An isoleucine flanked by a lysine and a tyrosine marks one end of a helical stretch on the target, a DUF3558 domain-containing protein from Betaproteobacteria. The binder is a 63-residue minibinder with three helices. All structures and binding changes described here are computational predictions, not observations.

Target sequence: MNRFSLFLTAAFAAAPCAVLAQNDPCEILKIEEVNTLTAGNANKARANTTKAGLECSFLDAKQNAVLTVEIRGAKLPKAELDIEAENLQKIYRTSVKPVEIGDGGFWLTSKYELFFRKNKNIVRVVMNSNSDPKTIQARTESVGRLVETRLK

Starting binder sequence: SLRERLRGVSREEREELLDDFVDRNFGRLYGNIPPEEWTRADRRRYRRQRRQMRRYFDDLFGN

That isoleucine is the target's Ile91. It shares a face with Ile83, Asn87 and Leu88, bordered by charged side chains and a loop carrying Lys75 and Leu76. Each variant is compared with the parent sequence, the best design so far.

L2D, in the binder's first helix, is predicted to be harmless. Leu2 rests against the target's Asp82, whereas aspartate finds no lasting partner, so this contact appears dispensable. The parent sequence stays.

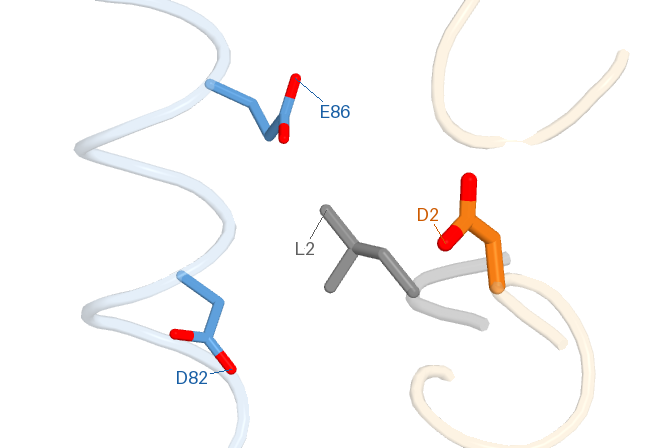
L2D near target Asp82 and Glu86, with the old side chain gray, the new one orange and target residues blue. Each close-up shows one of several predicted models, with close polar atoms joined by dashes; only those that persist from model to model count as bonds in the text.

With F21H, in the second helix, predicted affinity falls. Phe21 lies among the target's Glu84, Asn87, Leu88 and Ile91, and the variant cannot be placed reliably. A smaller, more polar ring probably suits this partly hydrophobic surface less well.

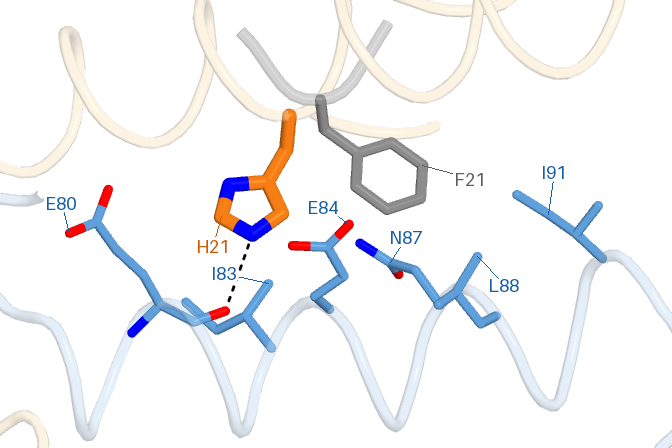
F21H among target Ile83, Glu84, Asn87, Leu88 and Ile91.

R28H, further along that helix, is predicted to be harmful. The binder's Arg28 has no persistent target contact here and the variant's placement is uncertain, so contacts offer no explanation.

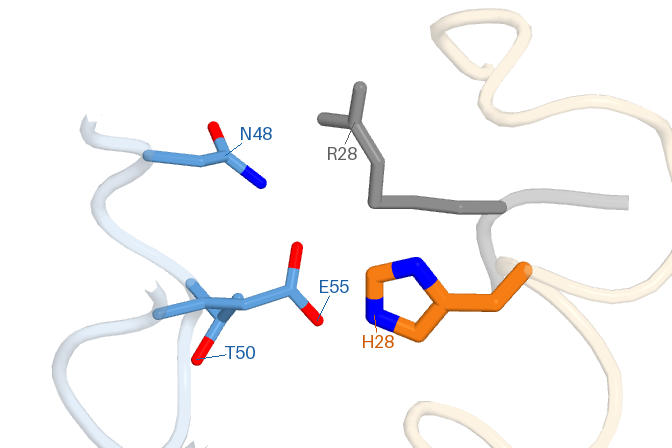
R28H, overlaid on the parent's pose, near target Asn48, Thr50 and Glu55.

R28V lowers predicted affinity sharply, again without a dependable pose. Valine removes a positive charge and, being β-branched, is poorly suited to helices; either might matter.

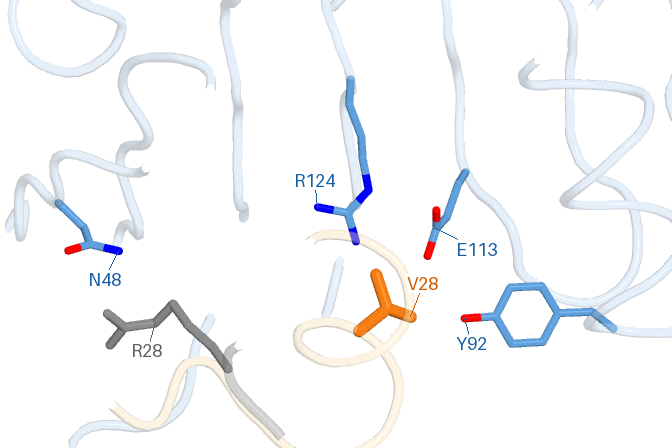
R28V, overlaid on the parent's pose, near target Tyr92, Glu113 and Arg124.

Predicted affinity is also lower with R28S, whose binding position is likewise unresolved. Aromatic, nonpolar and small polar replacements all fall short, hinting that arginine's length or charge counts.

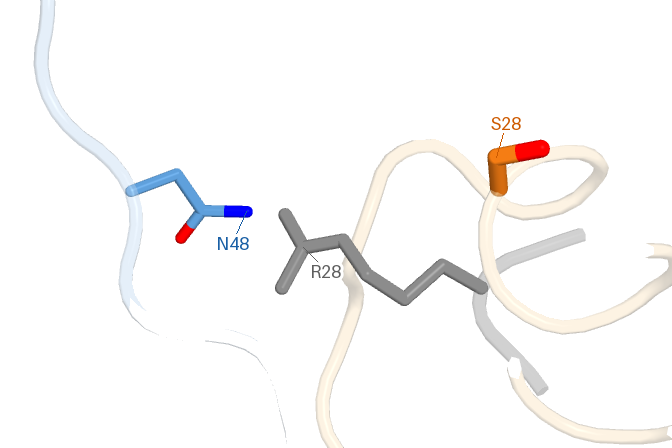
R28S, overlaid on the parent's pose, near target Asn48.

Y56A, in the third helix, is predicted to be harmful. Tyr56 covers the target's Lys90 and Ile91, a surface that alanine is probably too short to reach, though the variant's pose is too uncertain to confirm this.

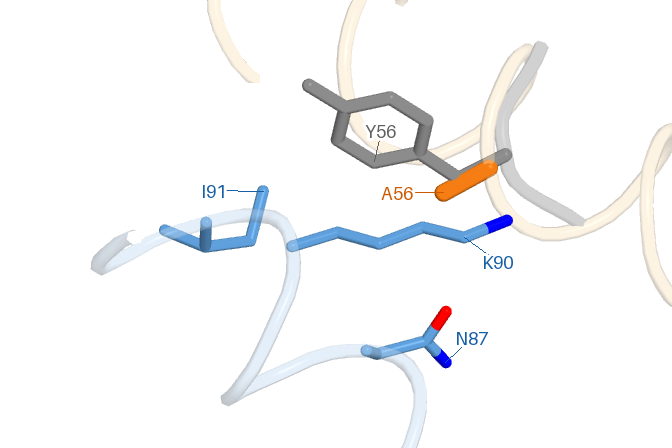
Y56A beside target Asn87, Lys90 and Ile91.

When E16D and N25Q are made together in the second helix, predicted affinity rises. Asp16 preserves glutamate's salt bridge to the target's Lys75. Asn25 only grazes the target's Glu84, Leu88 and Tyr92, while the longer Gln25 hydrogen-bonds to Asn87 and leans on Ile91. The binder's Phe21 meanwhile shifts from Leu88 and Ile91 toward Ile83. Extra reach at position 25 is a plausible cause, but neither mutation is tested alone. Both enter the parent sequence.

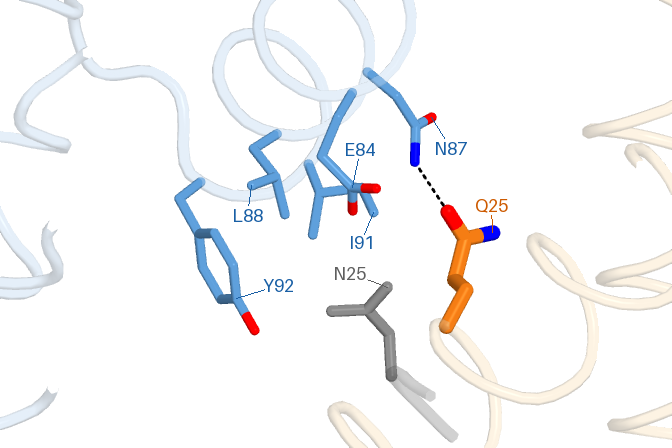
N25Q among target Glu84, Asn87, Leu88, Ile91 and Tyr92.

R5N with D23S gives lower predicted affinity. In the first helix, Arg5 trades its salt bridge with the target's Asp82 for asparagine's contact with Ala79. In the second, Asp23's salt bridge to the target's Lys51 becomes a serine hydrogen bond. The lost charge pairing may be responsible, though the two effects cannot be separated.

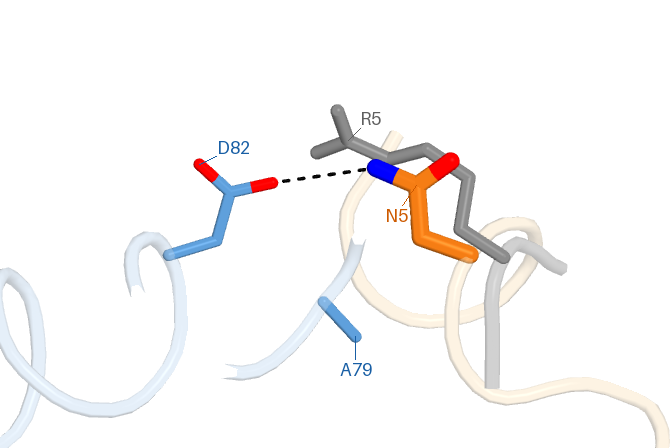
R5N near target Ala79 and Asp82.

Y56E leaves predicted affinity about the same. In this parent, the binder's Tyr56 touches and hydrogen-bonds to the target's Glu86. Glutamate forms a salt bridge with Lys90 instead, apparently an even exchange, and is not kept.

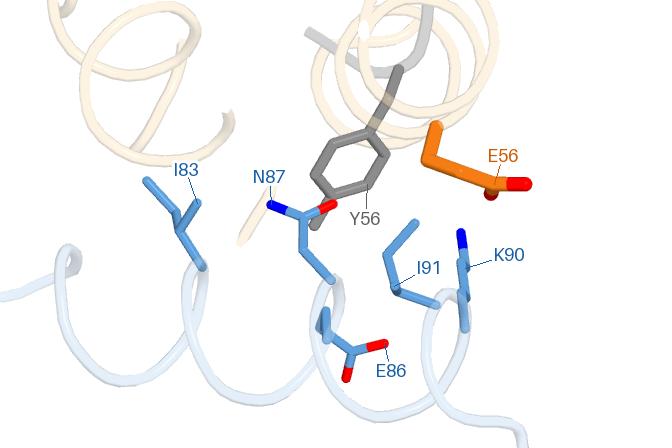
Y56E near target Glu86, Lys90 and Ile91.

The pair L17D and Q25R is predicted to be very harmful. Leu17 normally nestles against the target's Leu76 and Glu80, and Gln25 against Asn87 and Ile91. No trustworthy pose emerges. Both mutations put charge beside nonpolar surface, and aspartate might also repel Glu80, so either could be at fault.

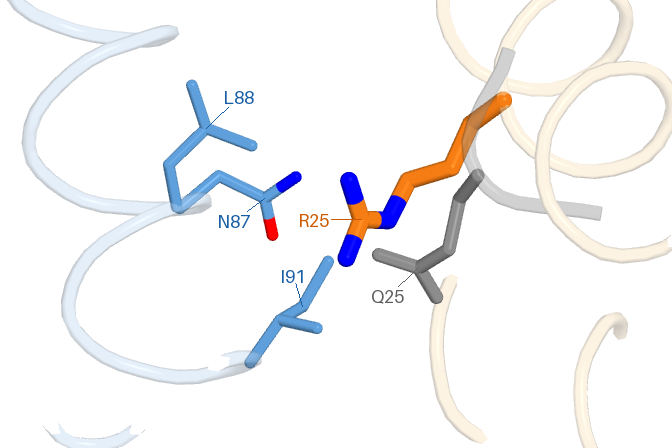
Q25R, overlaid on the parent's pose, near target Asn87, Leu88 and Ile91.

With M53I, in the third helix, predicted affinity is much higher. Met53 touches the target's polar Asn87, whereas isoleucine meets Ile91, a better chemical match. The binder's Phe21 also returns to Leu88 and Ile91, and Gln25 gains a hydrogen bond to the target's Tyr92. Y56E produces those same shifts without a predicted gain, which points toward the isoleucine itself. This variant becomes the parent sequence.

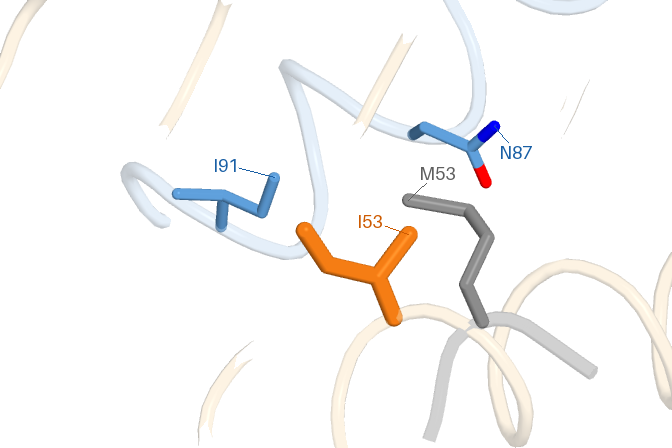
M53I beside target Asn87 and Ile91.

Y56E is now made in the new parent, and predicted affinity falls steeply. Here Tyr56 lies over the target's Lys90 and Ile91. Glutamate still pairs with Lys90 but gives up Ile91, as does the binder's Gln25. The tyrosine seems to matter when it covers Ile91, which also fits the alanine result: a mutation's effect depends on its background.

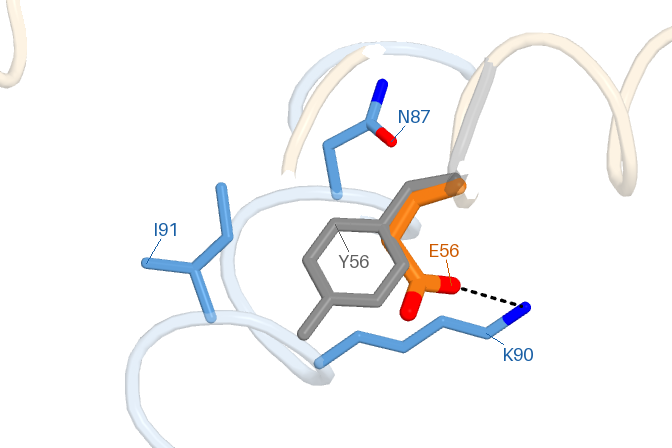
Y56E in the Ile53 background, near target Asn87, Lys90 and Ile91.

L17F together with D23G is predicted to be harmless. Phe17 retains leucine's contacts with the target's Leu76 and Glu80 and extends to Ile83. Gly23 abandons the salt bridge to the target's Lys51, and the binder's Asp20 loses its own to Lys75. Added packing may offset lost charge pairs, or neither may matter much. The parent sequence is unchanged.

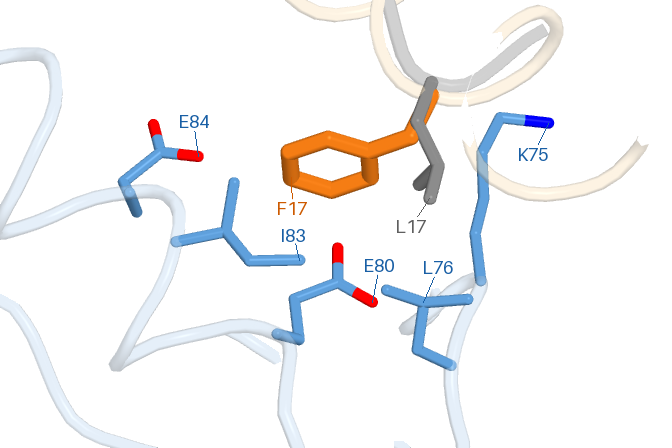
L17F among target Leu76, Glu80 and Ile83.

Q49F, in the third helix, is predicted to be helpful. Gln49 has no stable partner on the target, and phenylalanine just brushes Ile91. The binder's Leu29 also settles against the target's Tyr92, and Glu13 against Leu76. Since the ring's own contact is light, the benefit may be partly indirect. Phe49 is carried forward.

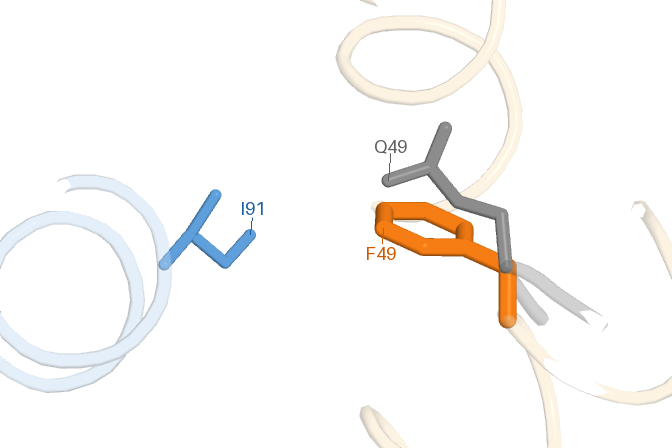
Q49F near target Ile91.

Combining E13L and G27P in the second helix raises predicted affinity. Glu13 touches the target's Leu76, while leucine lies along Lys75, whose hydrocarbon stem can accommodate a nonpolar neighbor. Neither glycine nor proline at position 27 makes a steady target contact, and the binder's Ile53 slips off Ile91. The contacts do not clearly account for the gain or assign it to one mutation. Both join the parent sequence.

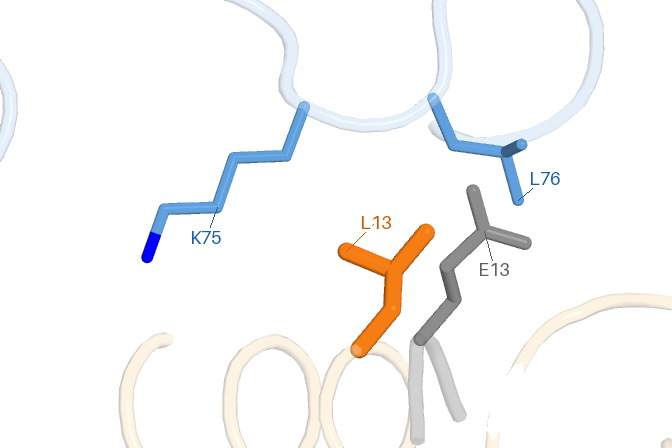
E13L beside target Lys75 and Leu76.

For V9L with D20Y, predicted affinity is far lower. In the loop after the first helix, leucine keeps valine's contact with the target's Leu76. In the second helix, Tyr20 touches the target's Ala52 and Arg72 in place of aspartate's salt bridge to Lys75, and the binder's Arg24 stops resting against Arg72. Position 20 is the likelier cause. Because that bridge also disappears in the L17F and D23G variant at no net predicted cost, tyrosine's bulk may contribute.

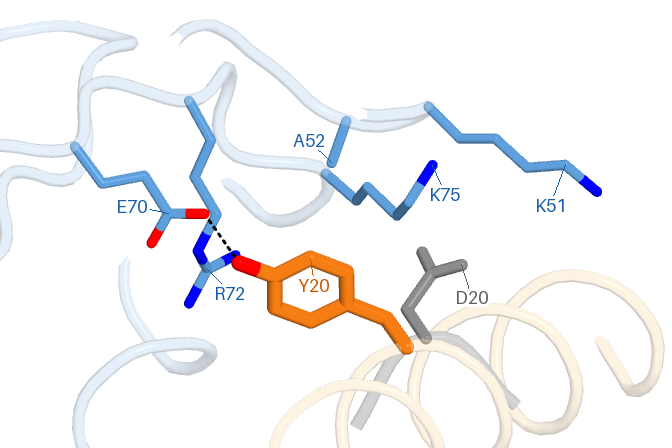
D20Y near target Ala52, Arg72 and Lys75.

R28W is predicted to be harmful. In this parent, the binder's Arg28 lies against and hydrogen-bonds to the target's Tyr92 and forms a salt bridge with Glu113, despite the nearby positive Lys111 and Arg124. Tryptophan exchanges these for contact with Arg124. Bulk apparently cannot replace a long, charged hydrogen-bond donor, and Arg28 stays.

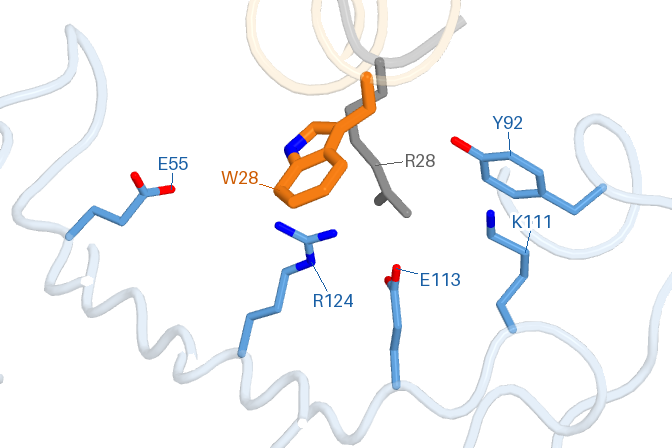
R28W near target Tyr92, Glu113 and Arg124.

The best design overall carries E13L, E16D, N25Q, G27P, Q49F and M53I. Its interface is modelled with confidence, and its predicted affinity is much higher than that of the starting binder.

Final binder sequence: SLRERLRGVSRELREDLLDDFVDRQFPRLYGNIPPEEWTRADRRRYRRFRRQIRRYFDDLFGN

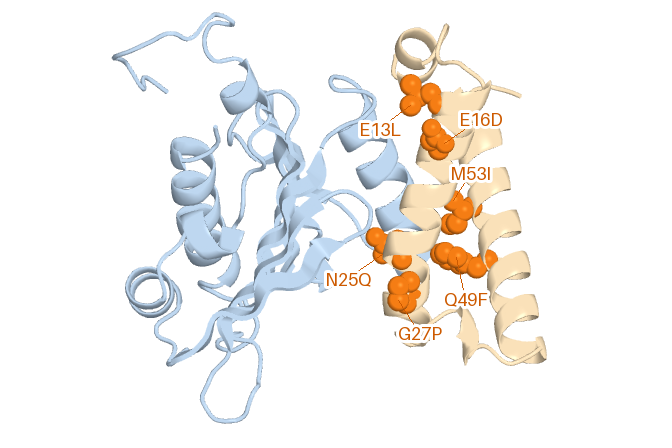
The final complex, with the target pale blue, the binder pale orange and side chains that differ from the start as orange spheres.

Against this target, the predictions favor hydrophobic cover around Ile91 and its neighbors Leu88 and Tyr92. On the binder, that means aromatic rings at 21, 49 and 56, supported by Leu29 and a long, neutral hydrogen-bonding side chain at 25. Isoleucine is preferred over methionine at 53, although its direct contact does not persist. The binder's Leu6, Phe57, Leu60 and Phe61 cover the target's Ile83, while Val9, Leu13 and Leu17 meet the Lys75–Leu76 loop; of these, only positions 9, 13 and 17 are varied, always alongside another mutation.

Around that surface, the predictions favor complementary charges: the binder's Arg28 toward the target's Glu113, Arg5 toward Asp82 and Asp20 toward Lys75, with the clearest support for Arg28. They argue against replacing that arginine, putting histidine at 21, or shrinking or charging Tyr56 when it covers Ile91. On the less certain evidence of paired mutations, they also disfavor charge at 17 or 25 and a bulky ring at 20.